# Reshaping a minibinder against a zinc/iron-chelating domain-containing protein

The surface this binder covers is mostly helical, with a little strand and loop between the helices. It offers a pair of neighbouring glutamates, a nonpolar patch of prolines and leucines, and a region where greasy and polar side chains mingle. It belongs to a zinc/iron-chelating domain-containing protein from a Rhodospirillaceae bacterium, and its partner is a helical minibinder of 77 residues. All structures and binding effects described here are computed predictions rather than measurements.

Target sequence: MTQDAPPPDLVADRDCGGCVECCRVLQINDEEIQKPSGKLCPENSGRGCGIYDRRPGVCRGWFCGWRKLDYLPEDARPDRSGVIVNTNREDDARNCFERHYVIVRGTRSGEDFRGPAAQAVIGALTQRSGLPVWLGFEDSKTLVHPREEIAHLVLNGHPPPAPLAREVAEWRERLGSM

Starting binder: MTKEERAREFMRELKDYIEENFGFDFGFDVDDEDLSFEEAYDLFAEGLLRYYSRPNPYSLNYYRELMDEIDEILEEN

In silico complex, binder last:
């Protein structure tokens, strides 16, 4: 039996190191731990989770996208890039772009997305994920891939203008096969 | 159709769609007879850049991609 093998689907040699951004940015509302978004978890000393081996279930099953997606740049660790990547699935969402998607969350402000590392993350996701890409900050999110004009045409089903027709058709096909 | 005519058509169709559906005004007419193609191209680029540069911006990559597509039309031979 191997005791230290990484879980399936994690990129080997990527660990959190000194990154504590998920413990700071994400809201935890668990029976034992309640922390608002944006405030470092009380169990984290600033150097890592002090209860890592006995994390609540909500933390234990969760890994940031940087640890899961091998095509993201090495400097995309959230404390370096300013963004946290997550993939979500919600099969019964009414908006087809919210059923299976990736979200890039700013860790400090809505301006986090402008940094070069964050832009590289967004670019890699739009090229490689095959999924809608959302940017998130606080309680809101905005779809950035496909762009608003394409998403609007896909959702309303109207015939697209010629400059947009190929991309609309590609997205309709992609989403219909999900 | 000439290269410039195809590029104007691309700009006109995209501009009209954005203006009609997203409440944005480019502030000019692509088909204004008093505008040279270069003038229409520059006004369109300026307006498209404004559209994609909103305070909570999506990606400016789309501005670049669309202008590159127009430039490819102009460079065909």
């Amino acid at each position: 039996m191997t005791q230290d093998a990484p879980p399936p689907d994690l990129v080997a040699d990527r660990d959190c190191g000194g990154c504590v951004e998920c413990c700071r940015v994400l809201q935890i509302n668990d029976e034992e731990i309640q922390k608002p978004s944006g405030k470092l978890c009380p169990e984290n000393s600033g150097r890592g989770c002090g209860i890592y081996d006995r994390r609540p279930g909500v933390c234990r099953g969760w890994f940031c996208g940087w640890r899961k997606l091998d095509y993201l740049p090495e400097d995309a660790r959230p404390d370096r890039s300013g963004v946290i990547v997550n993939t979500n699935r919600e099969d019964d969402a009414r908006n087809c772009f919210e059923r299976h998607y990736v979200i890039v969350r700013g860790t400090r402000s809505g301006e986090d997305f402008r940094g070069p590392a964050a832009q590289a993350v967004i670019g890699a996701l739009t090229q490689r994920s095959g999924l809608p890409v959302w940017l998130g900050f606080e309680d809101s999110k905005t779809l950035v891939h496909p762009r608003e004009e394409i998403a609007h045409l896909v959702l309303n089903g109207h015939p697209p203008p010629a400059p947009l027709a190929r991309e609309v058709a590609e997205w309709r096909e992609r989403l219909g096969s999900m | 159709m000439t290269k410039e005519e195809r590029a104007r058509e691309f700009m006109r169709e995209l501009k009209d769609y954005i203006e009609e559906n997203f409440g944005f005004d480019f502030g000019f007419d692509v088909d204004d007879e008093d505008l040279s193609f270069e003038e229409a191209y520059d006004l369109f680029a300026e307006g498209l850049l404004r559209y994609y540069s909103r305070p909570n911006p999506y990606s400016l990559n789309y501005y670049r991609e669309l202008m590159d597509e127009i430039d490819e039309i102009l460079e065909e031979n």

At the start, the binder's first helix lies along target P163, L164 and H152, and its second meets target R147 and E149. The following loop and third helix reach target E148, R114, V144 and H145. Every edit is made in the binder, and each mutant is built from and compared with the best design so far.

## 1. E13R and F22N

What happens when the first helix takes a charge reversal, E13R, together with F22N? The mutant ranks lower and is set aside. Binder E13 had hydrogen-bonded to the backbone of target A162, while binder F22 rested against target E148, E149 and H152. The mutant cannot be placed reliably, and either edit could be responsible.

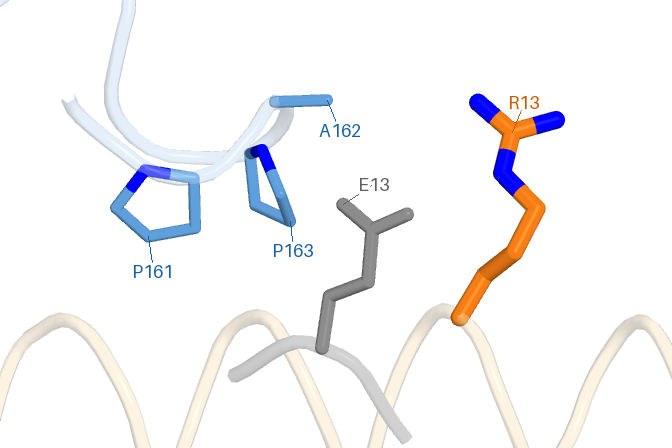
E13R near target P161, A162 and P163, with the mutant laid onto the earlier pose, the old side chain gray, the new one orange and target residues blue. Throughout, dashed lines are the polar contacts of just the one model drawn; the text goes by what most predictions agree on, which may be fewer bonds.

## 2. Y51F

Does it matter if Y51F removes a single hydroxyl from the second helix? The edit is predicted to be harmful, so Y51 stays. The tyrosine forms a hydrogen bond to target E149 that phenylalanine cannot supply. That loss is a plausible cause, although the mutant's pose is uncertain.

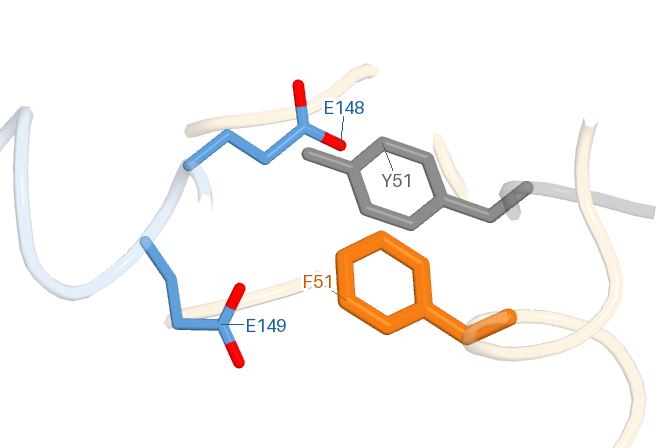
Y51F beside target E148 and E149.

## 3. P55K and N61Q

What about P55K in the loop, paired with N61Q in the third helix? The modelled interface improves greatly, and both edits are carried forward. The proline only grazed target R114, whereas the lysine lies against target E148 and forms a salt bridge with it. Binder N56 and P57 also gain contact with target V144 and F113, respectively.

Position 61 has no lasting contact before or after. This points toward the new charge or a more flexible loop, but neither edit is tested alone.

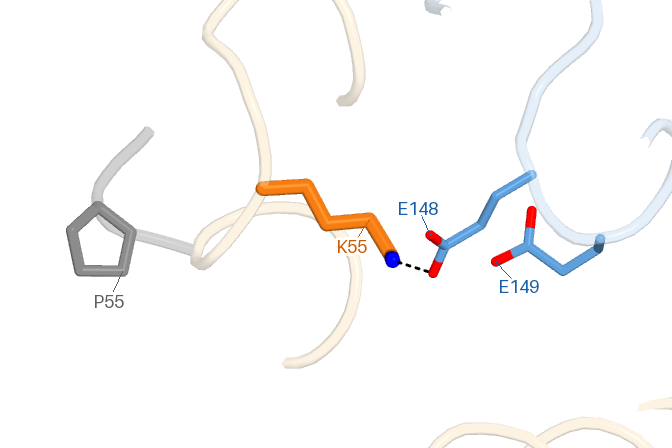
P55K near target E148 and E149, with the old binder laid onto the new pose.

## 4. Y62R

How does the third helix respond to Y62R? This mutant ranks far lower and is dropped. The tyrosine had hydrogen-bonded to the backbone of target V144 and leaned on target R147. Arginine finds a hydrogen bond to target H145, but brings its positive charge close to R147. Repulsion there, along with contacts lost by binder Y17, Y51 and P57, probably outweighs the gains.

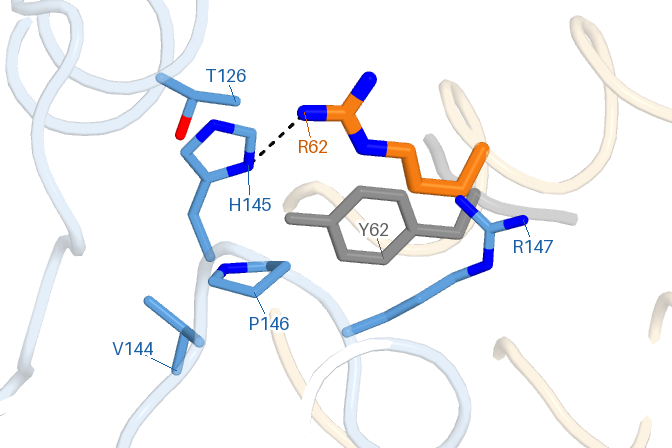
Y62R among target T126, V144, H145, P146 and R147.

## 5. Y17R

And the same exchange in the first helix, Y17R? The modelled interface deteriorates sharply, and Y17 is retained. Its ring sits against target L153, P161 and L164, and it hydrogen-bonds to the backbone of target E149. No dependable pose emerges for the mutant, but a charged group would presumably suit this nonpolar patch poorly.

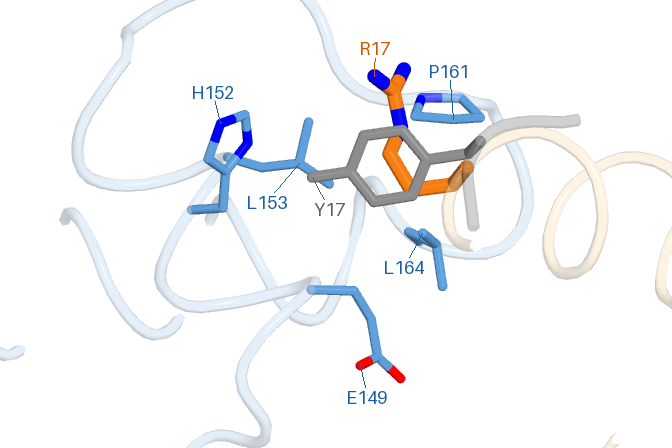
Y17R with target E149, H152, L153, P161 and L164.

## 6. Y52T and P57H

Suppose Y52T in the second helix comes with P57H in the third: which way does the design move? It ranks lower, and neither edit is kept. Binder Y52 had hydrogen-bonded to target R147 and E149, while the shorter threonine holds no stable contact. Binder position 57 trades target F113 and R114 for V144. Either change could account for the decline.

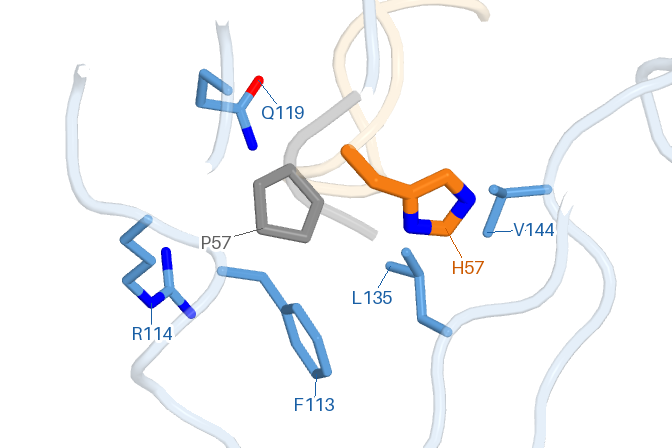
P57H amid target F113, R114, Q119, L135 and V144.

## 7. E69D

What does E69D do by shortening an acidic side chain in the third helix? It is predicted to be harmless but brings no advantage, so E69 remains. The glutamate only brushes target P163, and aspartate makes no persistent contact, so there seems to be little to lose.

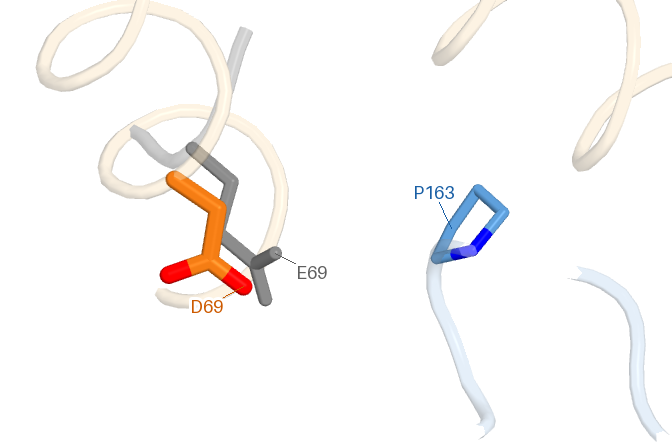
E69D near target P163.

## 8. F22Y and S59R

How do F22Y in the first helix and S59R in the third fare together? The pair is predicted to be helpful and joins the best design so far. Binder Y22 preserves the ring's contacts with target E148, E149 and H152, adding hydrogen bonds to H152 and the E148 backbone. Binder R59 just reaches target E149, where serine had no regular partner.

Elsewhere, the binder's loop gains hydrogen bonds to target R114 and Q119, while binder Y17 lets go of target E149. The added hydroxyl is an attractive explanation, though the credit belongs to the pair.

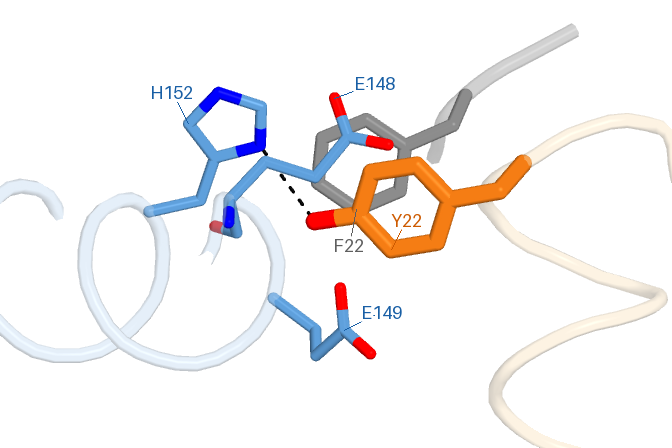
F22Y against target E148, E149 and H152.

## 9. E13Y and L66R

What would you expect from E13Y in the first helix plus L66R in the third? The mutant ranks much lower and is discarded. It replaces the glutamate that bonds to the backbone of target A162, and puts a positive charge where leucine skimmed target R147. Both could hurt, but without a trustworthy pose this remains conjecture.

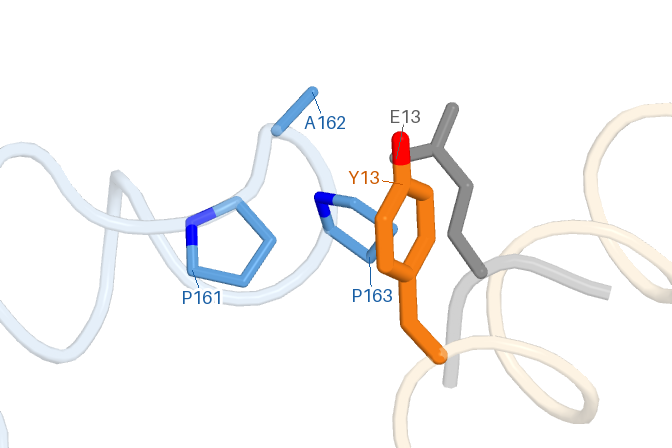
E13Y beside target P161, A162 and P163.

## 10. Y22R

What if Y22R trades this first-helix ring for a positive charge? The edit is predicted to be very harmful, so Y22 stays. Arginine does form a salt bridge with target E148, but it gives up target H152 entirely, along with the hydrogen bond to the E148 backbone. Binder R59 also pairs with E148, while binder R54 loses that partner. Ring contact with H152, shared by phenylalanine and tyrosine, appears more valuable here than charge pairing.

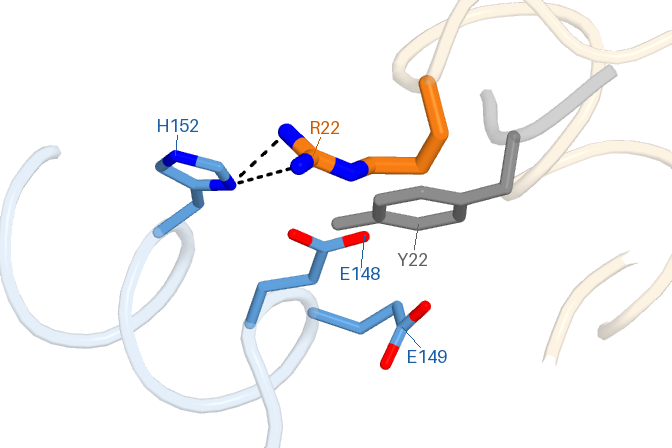
Y22R with target E148, E149 and H152.

## 11. R54K

Does the kind of positive side chain matter in the loop, as tested by R54K? The ranking is essentially unchanged, and R54 is kept. Arginine's salt bridge to target E148 disappears, and lysine finds no lasting replacement. Apparently this bridge contributes little, as is common when water competes for the charges.

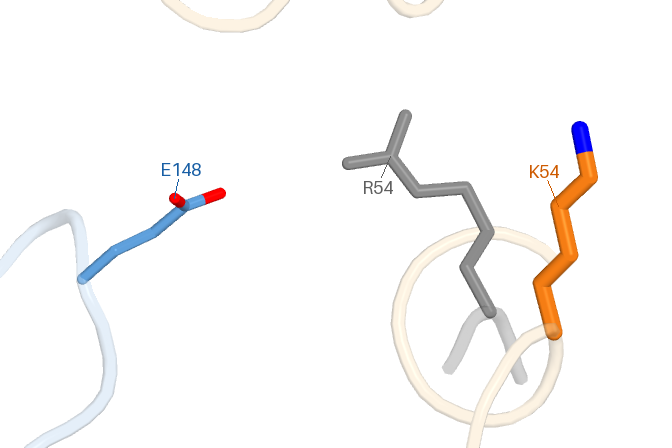
R54K near target E148.

## 12. N56Y

What follows when N56Y puts an aromatic ring in the loop? The mutant ranks higher and becomes the best design so far. Asparagine had offered a hydrogen bond to target Q119, whereas tyrosine spreads across target F113, R114, Q119 and L135. This edit is made alone, so it earns the credit, probably by covering nonpolar surface that the smaller side chain left open.

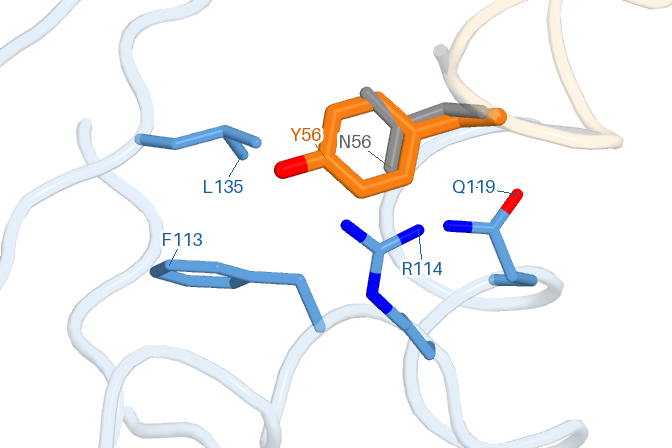
N56Y among target F113, R114, Q119 and L135.

## 13. E13V and Y52Q

Where do E13V in the first helix and Y52Q in the second take the design? The modelled interface deteriorates badly, and both are left behind. Valine still touches target P163 but cannot bond to the A162 backbone. Glutamine, though polar, hardly reaches target R147 and E149, losing the tyrosine's hydrogen bonds and close fit. The costs of the two edits cannot be separated.

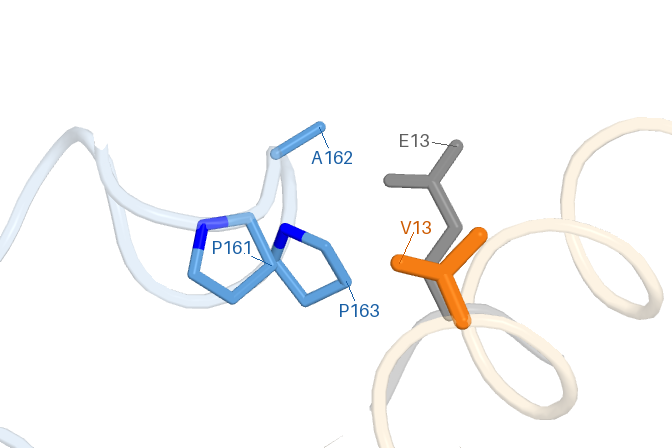
E13V next to target P161, A162 and P163.

## 14. Y52F and Y58K

How about Y52F in the second helix with Y58K in the third? This mutant ranks far lower, so both tyrosines stay. Phenylalanine lacks the hydroxyl that binder Y52 offers to target R147 and E149. Lysine replaces a residue that nestles against target I122, T126 and V144 and bonds to the V144 backbone. Either loss could matter, and the new pose is too uncertain to say more.

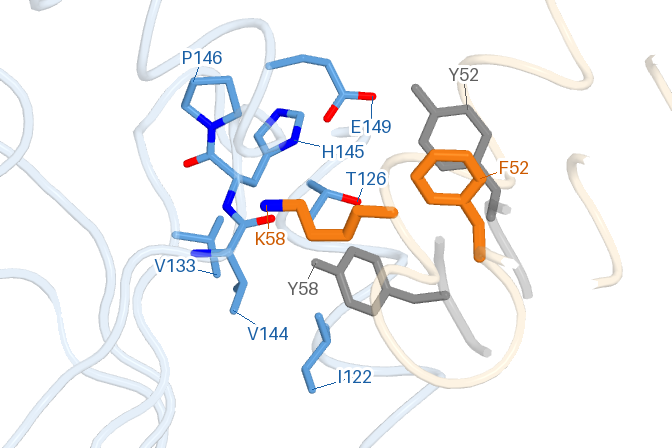
Y58K and Y52F, with the mutant laid onto the earlier pose, near target residues including I122, T126, V144 and E149.

## 15. L66M

What comes of L66M, one nonpolar side chain for another in the third helix? The modelled interface holds about level, and L66 remains. Leucine lightly touches target R147 and P163. Methionine also reaches target L164 and E167, but just as faintly, which may be why little changes.

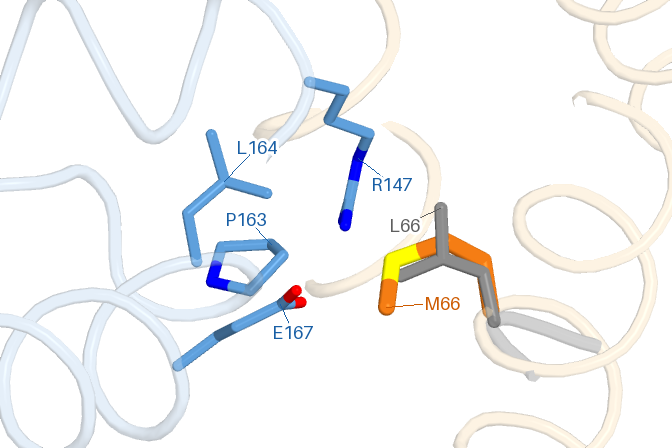
L66M near target R147, P163, L164 and E167.

## The resulting design

The best design overall is mutant 12, which carries F22Y, P55K, N56Y, S59R and N61Q. It ranks far higher than the start, and its interface is predicted with confidence.

Final binder: MTKEERAREFMRELKDYIEENYGFDFGFDVDDEDLSFEEAYDLFAEGLLRYYSRKYPYRLQYYRELMDEIDEILEEN

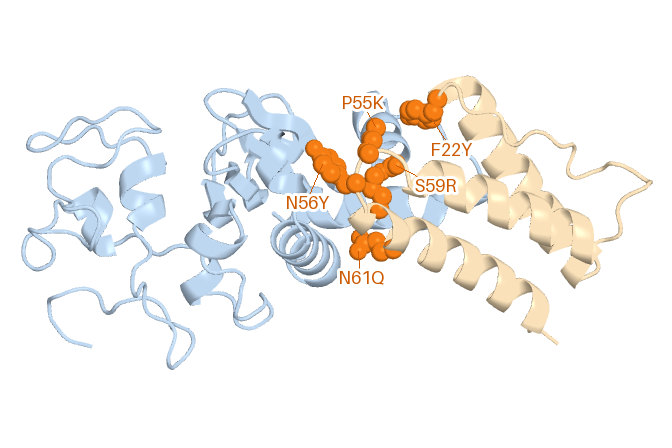
The whole final complex, with the target pale blue, the binder pale orange and side chains that differ from the start as orange spheres.

## What does this target want from a binder?

The predictions favor tyrosines, which can both cover surface and form hydrogen bonds. Binder Y17 suits the nonpolar patch at target L153, P161 and L164, while binder Y56 covers target F113 and L135. Binder Y51 offers its hydroxyl to target E149, Y22 engages target H152, and Y62 lies along target H145 and R147.

On the less direct evidence of paired edits, they also favor binder Y52 at target R147 and E149, Y58 at target I122 and V144, and E13 at the backbone of target A162. The same caution applies to binder K55, which pairs with target E148, and Q61, which in the final model hydrogen-bonds to target T126 and Q127.

Binder positions 54, 66 and 69 appear to tolerate conservative edits. What the predictions discourage is removing the hydroxyl at binder position 51 or exchanging the rings at 17, 22 and 62 for arginine, even where a salt bridge is on offer.